# Shaping a minibinder for a YcgL domain

The starting design is an 86-residue helical minibinder that rests its first and third helices against a YcgL domain-containing protein from Gammaproteobacteria. Nothing here is measured: every structure and outcome is a prediction.

Target: MNCYVYKGAKKDDYYLFLPDEFEESAPPAALPEVILQLLGELSLVVEVELTADRKLPQADVSQVIGDIQSQGFYLQMPKKDMRAEEAQYFN

Starting design: SLAALYAARRLILRMADFIVRNVERMTNREVRRALRPLRRAIRRAMRRFRHSDHPNFHRLLEAILETVEERVEERNRRRRRSGRNN

A model of the two together, with the target as the first chain:
């Protein structure tokens, strides 16, 4: 599956994954206006191919594909500082 | 279940989408009547899925509500500017 990754002007670490290029004059019908309002003006960051074995830094590819197929987009939101906490391990 | 979580997310997104698309031509009463069920659906989903291992679910619902309320506030400010020159 090919995928277009966008960044929104209002949120620095949010990324919007779409199956087709975003056209501001003709937004996808499946993309809710509330999501566009949340993100602000979209800028294309990268085009990626999602395969079952593709690794993503902050997401499971199957979840991304599932969201795109079920609702027409996937929204990646930044983790709070929770990623620093696997260090709770042993001394 | 995961299917139930996705159904709740979809419903809330559709409710929020309707408000954002229509808020400029809604009366103040219509806005209040649309916001009430949205807030209730979000609260209910947050309680129902409070132990979910889906970390972005709660943050997304909070962001949706915040975005809708912000849009309503922008609408209210525009109505004061455009129509209220006291």
């Amino acid at each position: 599956m090919n995928c277009y990754v966008y960044k929104g002007a209002k949120k620095d670490d949010y990324y919007l994954f779409l199956p087709d290029e975003f056209e501001e004059s003709a937004p996808p019908a499946a993309l809710p206006e509330v999501i566009l309002q949340l993100l602000g003006e979209l800028s294309l960051v990268v085009e990626v191919e999602l395969t079952a074995d593709r690794k993503l830094p902050q997401a499971d590819v199957s979840q991304v594909i599932g969201d795109i197929q079920s609702q027409g987009f996937y929204l990646q939101m930044p983790k709070k500082d929770m990623r620093a906490e696997e260090a709770q391990y042993f001394n | 279940s995961l299917a139930a979580l996705y159904a709740a997310r979809r419903l809330i997104l559709r409710m929020a989408d309707f408000i954002v698309r229509n808020v400029e031509r809604m009366t103040n009463r219509e806005v209040r009547r649309a916001l009430r069920p949205l807030r209730r659906a979000i609260r209910r989903a947050m309680r129902r899925f409070r132990h979910s291992d889906h970390p972005n679910f709660h943050r997304l619902l909070e962001a949706i509500l915040e975005t809708v309320e912000e849009r309503v506030e922008e609408r209210n400010r525009r109505r004061r500017r455009s129509g209220r020159n006291n």

On binder helix 1, L13, A16, D17, V20 and R21 cover the target's P32 to I35, while R9 forms a salt bridge with target D67. On helix 3, N56, R59 and L60 gather around target M77, and A63, T67 and R71 line the target helix bearing V34, Q37 and L38. Each step substitutes binder residues in the reference, the best design so far.

## Step 1

Is the D17S, R21K variant predicted to bind more strongly or more weakly than the start? More strongly.

D17 hydrogen-bonds to the backbone of target E33; serine reaches the backbones of both E33 and V34. K21 only grazes E33, where arginine packed. A small, neutral hydroxyl plausibly suits this spot beside an acidic residue, though the substitutions are not tested separately. Both enter the reference.

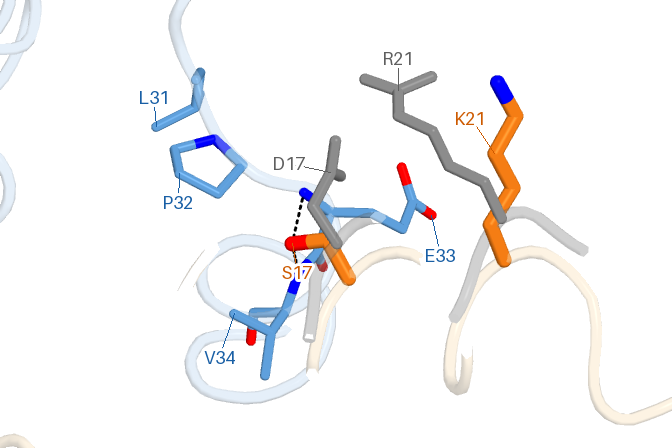
D17S and R21K near target P32, E33 and V34, with old side chains gray, new ones orange and target residues blue. These views use one predicted model apiece and draw its polar contacts as dashes; a bond that most other predictions lack is treated as absent in the text.

## Step 2

Which way do R9S, L13R, I64M and R71S shift predicted affinity? Neither way, so the reference stays.

S9 gives up the salt bridge to target D67. R13 leaves target I35 but hydrogen-bonds to Q71, M64 packs against V34 and I35, and S71 remains marginal. Binder Y6 also engages target D67 and S70. Gains and losses may cancel.

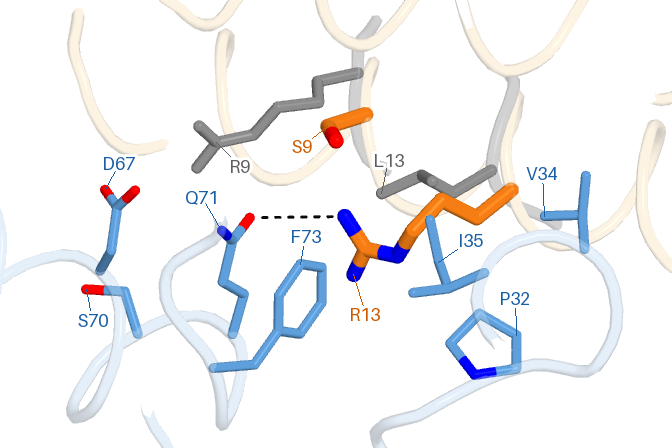
L13R and R9S among target P32, I35, D67, Q71 and F73.

## Step 3

Would you call K21Y with R59M better, worse or a tie? A predicted tie, and neither is kept.

Y21 skims target E33 just as lysine does. M59 loses arginine's hydrogen bond to the target P78 backbone but lies against M77, P78 and K80, so nonpolar packing may compensate.

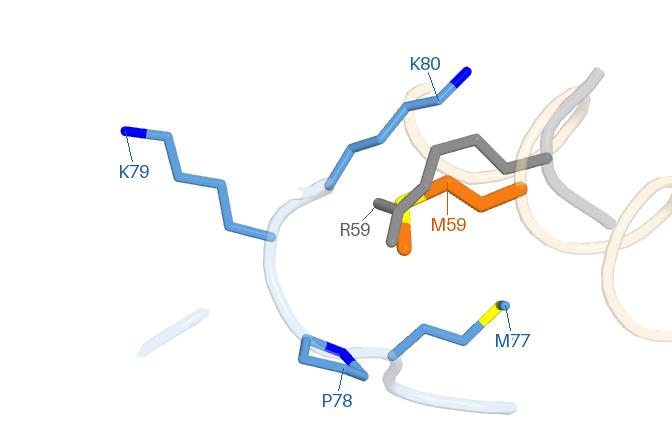
R59M beside target M77, P78, K79 and K80.

## Step 4

Is the V20A, L60I, I64A, T67S variant worth making for tighter binding? No, it is predicted to bind worse.

A20 withdraws from target E33 and V34, and S67 retains only L38, losing V34 and Q37. I60 trades target M77 for I35, F73 and L75, while A64 packs on V34. Thinner cover over the target helix is a plausible cost. The reference stands.

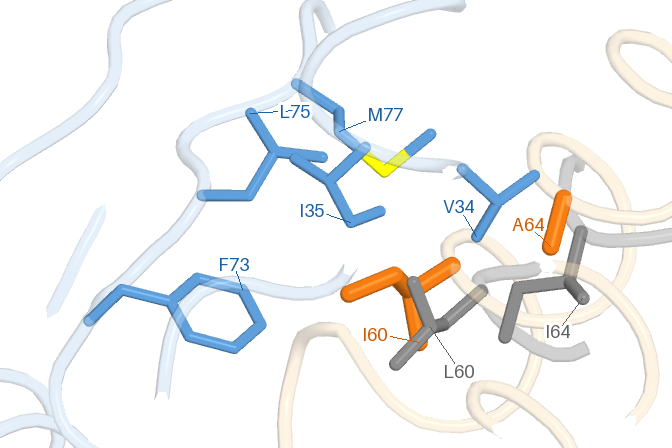
L60I and I64A with target V34, I35, F73, L75 and M77.

## Step 5

Do S17L, P55V, R59K and R71K enhance predicted binding? No, they greatly diminish it and are dropped.

The variant has no reliable pose, so its contacts cannot be read. Leucine lacks the hydroxyl that S17 offers the target backbone, which makes it a suspect. However, R59's hold on target P78 is also at stake, whereas binder P55 and R71 have little contact to lose.

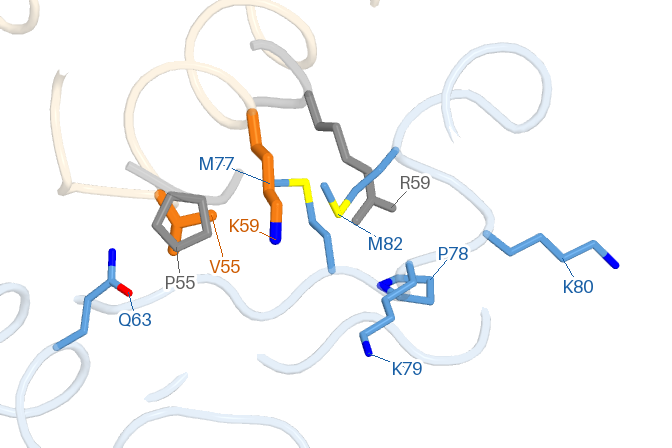
R59K and P55V near target Q63, M77, P78 and K79.

## Step 6

Should R9K with E62D bind more strongly or more weakly than the reference? More strongly, by prediction, and both are carried forward.

K9 keeps the hydrogen bond to target Q71 and packs against it, but loses the D67 salt bridge. Binder Y6 now hydrogen-bonds to that aspartate and packs on it and S70. Binder D62, like the glutamate before it, has no steady contact. Y6 makes the same contacts in steps 2 and 4 without an overall gain, so it is an incomplete explanation.

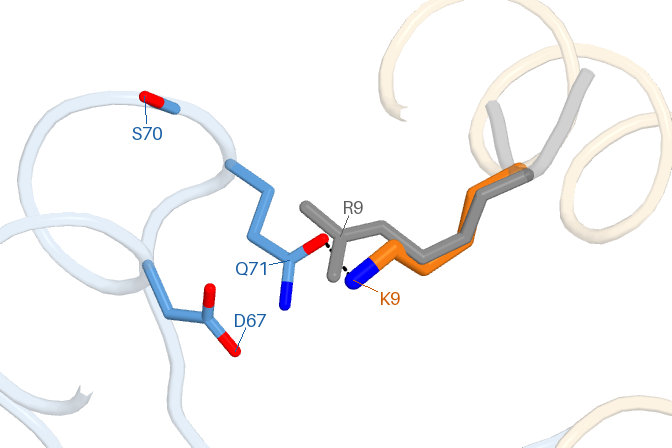
R9K beside target D67, S70 and Q71.

## Step 7

In which direction do I64M and T67S move predicted affinity? Sharply downward, leaving the reference unchanged.

The contacts hardly suggest it. M64 spreads over target V34, I35 and L38, and S67 hydrogen-bonds to the V34 and L38 backbones, though it stops packing on V34 and Q37. Since I64M appears in a tie and T67S in an earlier loss, threonine's methyl group may matter more than the new bonds.

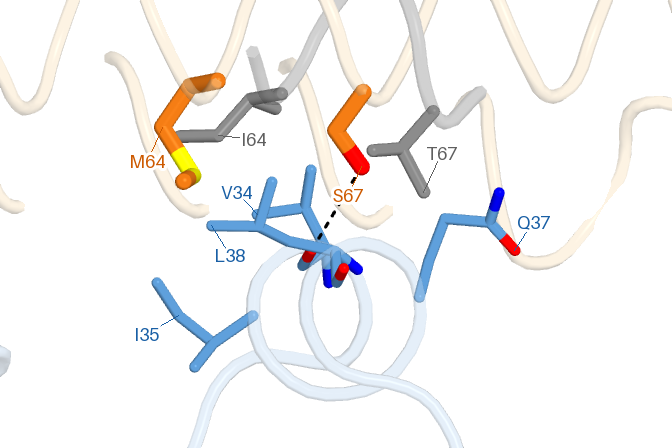
T67S and I64M against target V34, I35, Q37 and L38.

## Step 8

Better, worse or a tie for L13M, R59M, L60V and A63T? Far worse in the prediction, and none is kept.

No dependable pose emerges. In the reference, L13 packs on target P32, I35 and F73, R59 and L60 meet M77, and A63 brushes L38 and M77. R59M is tolerated in step 3, pointing toward the other substitutions or their combination. Valine and threonine both favor helices less than the residues they replace.

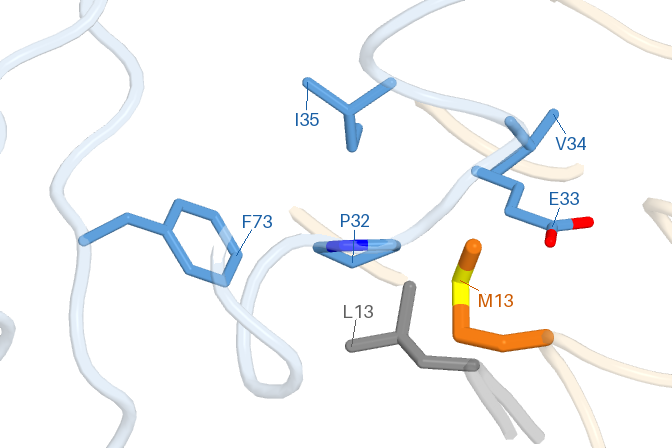
L13M near target P32, V34, I35 and F73.

## Step 9

Would Y6N, R10L, L13I and R59Q be worth synthesizing for a tighter binder? Probably not; predicted binding is unchanged, and so is the reference.

N6 loses target D67, and I13 keeps only P32. In return, L10 packs on target Q71, where R10 merely brushed S70. Q59 preserves M77 packing and the P78 backbone bond, suggesting that this role needs no positive charge.

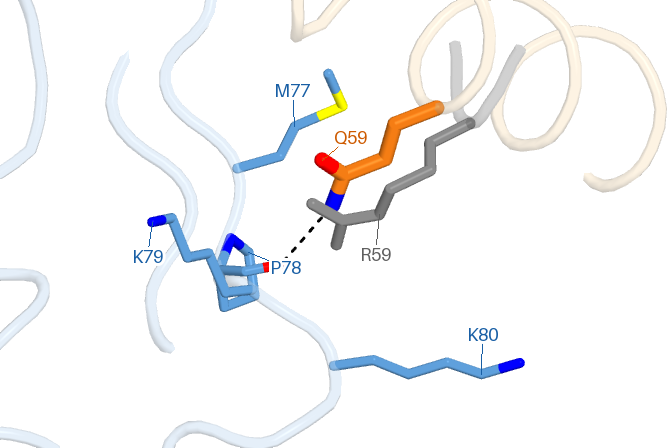
R59Q alongside target M77, P78 and K79.

## Step 10

Is binding expected to improve with Y6T and S17R? No, it is predicted to fall steeply, and both are discarded.

The model cannot place this binder confidently. Threonine is probably too short to copy Y6's bond to target D67, yet step 9 tolerates losing that bond. Suspicion therefore leans toward arginine, which may be too bulky for serine's place against the target's E33 and V34 backbone.

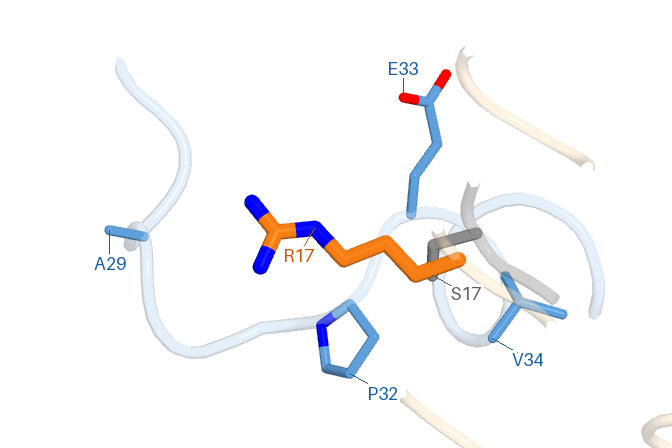
S17R near target P32, E33 and V34.

## Step 11

Does K9Y with V68I make a stronger or weaker predicted binder? A much weaker one, so the reference holds.

Y9 packs on target Q71 but loses lysine's hydrogen bond, while I68 presses on V34, which valine only grazed. Serine at 9 also lacks that bond in a tie, so its loss alone seems insufficient. Added bulk at either position may be responsible.

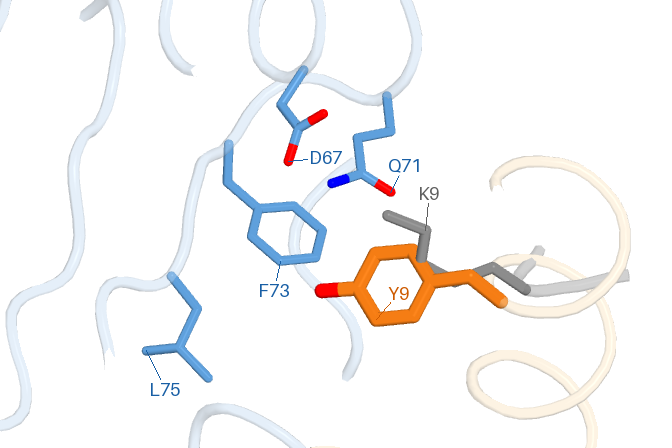
K9Y among target D67, Q71, F73 and L75.

## Step 12

Where do Y6H, S17I, V20H and R59Y take predicted affinity? Far downward, and all are set aside.

The binder shifts on the target. H6 meets target Q63 instead of D67 and S70, I17 packs on P32 and V34 without serine's backbone bonds, and Y59 leaves M77 to graze Y14. H20 gains a hydrogen bond to target Q37, but new contacts apparently fail to replace the old anchors.

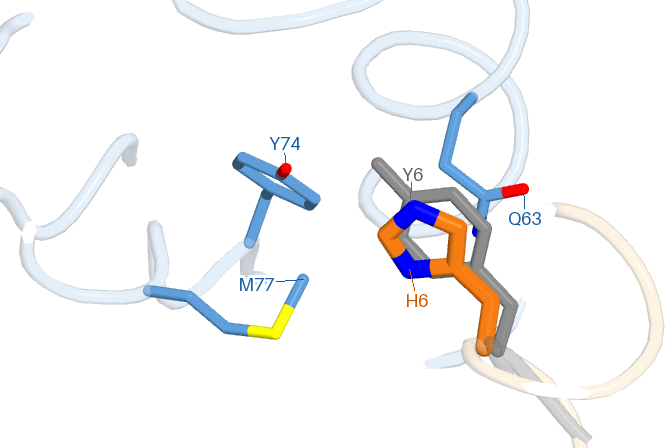
Y6H near target Q63, Y74 and M77, with the old binder laid onto the new pose.

## Step 13

How would you tag K21R with R71V: better, worse or tie? The prediction is a tie, so neither is adopted.

R21 turns a glancing contact with target E33 into a salt bridge, and V71 packs on Q37, which arginine only skimmed. Water competes for exposed charges, which may explain the lack of benefit. The tie also hints that serine drives step 1.

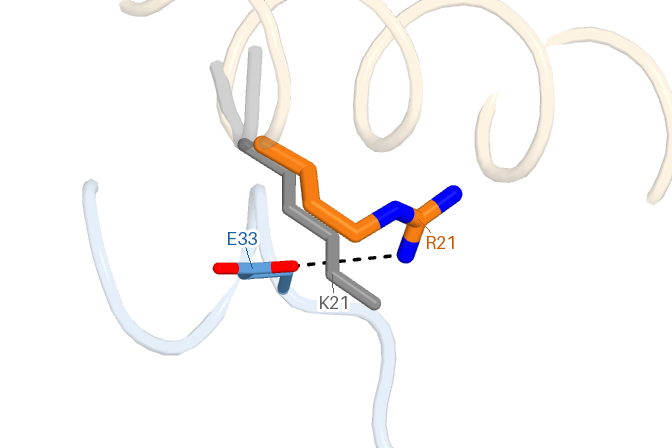
K21R beside target E33.

## Step 14

If tighter binding is the goal, is V20N with N56Y worth making? Probably not, since predicted binding stays level; the reference remains.

Y56 extends asparagine's contact with target M77 to Y74 and Q76 and hydrogen-bonds to the M77 backbone. Polar N20, however, loosens valine's packing on target V34 and Q37. One change may offset the other.

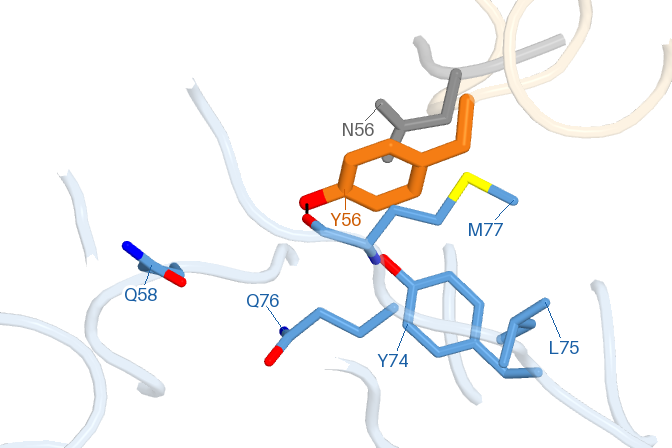
N56Y along target Y74, L75, Q76 and M77.

## Step 15

Do A16V and R59N strengthen predicted binding? No, they weaken it greatly and are left behind.

There is no trustworthy pose to inspect. A16 sits against target V34, where a branched side chain could crowd the fit. Asparagine may also be too short to reach target M77 and P78 as arginine, methionine and glutamine can.

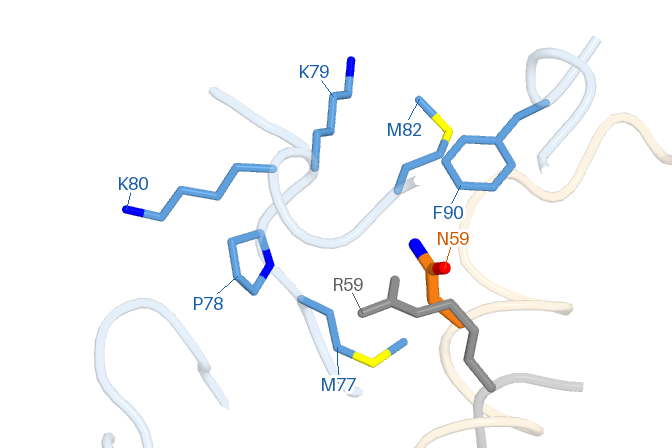
R59N near target M77, P78 and K79.

## Step 16

Is the K9Q, L13A, R29A, P37D variant stronger or weaker than the reference? Predicted to be stronger, and all four are kept.

Q9 preserves the hydrogen bond to target Q71, while A13 keeps P32 and releases I35 and F73. Binder H54 gains a hydrogen bond to target D67, N56 gains one to the L75 backbone, and Y6 adds packing on Q71. A smaller residue at 13 may let the binder settle differently. Binder positions 29 and 37, on helix 2, make no steady contact before or after, though they could influence the fold.

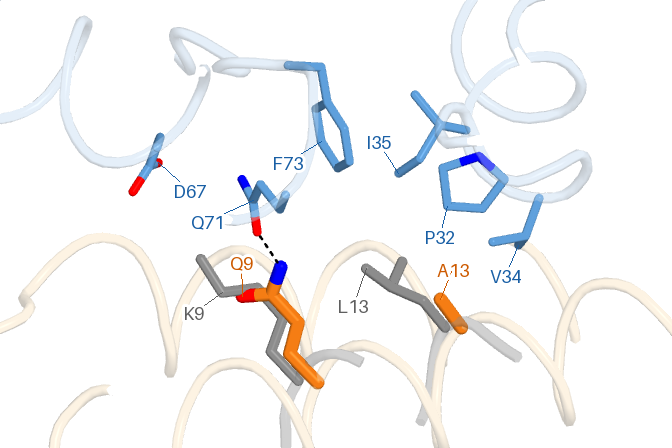
L13A and K9Q with target P32, I35, Q71 and F73.

## What this target wants

The step 16 design is the best overall, with a confidently modelled interface and far better predicted binding than the start. It carries R9Q, L13A, D17S, R21K, R29A, P37D and E62D.

Final design: SLAALYAAQRLIARMASFIVKNVERMTNAEVRRALRDLRRAIRRAMRRFRHSDHPNFHRLLDAILETVEERVEERNRRRRRSGRNN

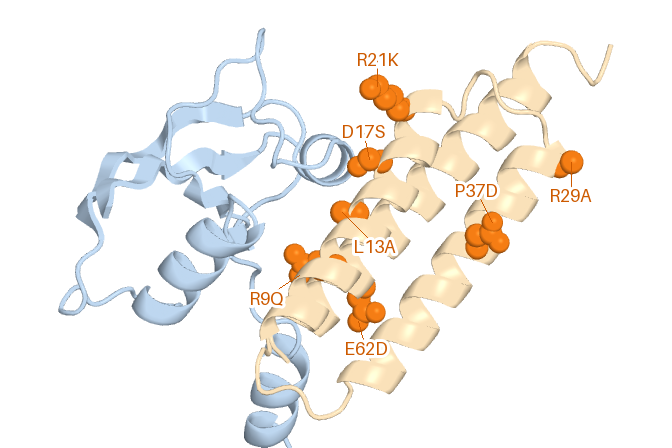
The final complex, with the target pale blue, the binder pale orange and side chains that differ from the start as orange spheres.

Along the target's P32 to L38 stretch, the predictions favor a close fit: serine at binder position 17 to bond with the backbone, alanine at 13 and 16, and V20, I64 and T67 for modest nonpolar cover.

Around target D67 and Q71, they favor hydrogen bonding from binder Y6, H54 and a glutamine or lysine at 9, with no salt bridge required. At target L75 to P78, they favor backbone bonds from binder N56 and R59, although glutamine or methionine at 59 can be tolerated.

The predictions argue against bulky residues at binder position 17 and serine at 67, and more tentatively against valine at 16 or tyrosine at 9. These changes all come with other substitutions, so individual blame remains an inference.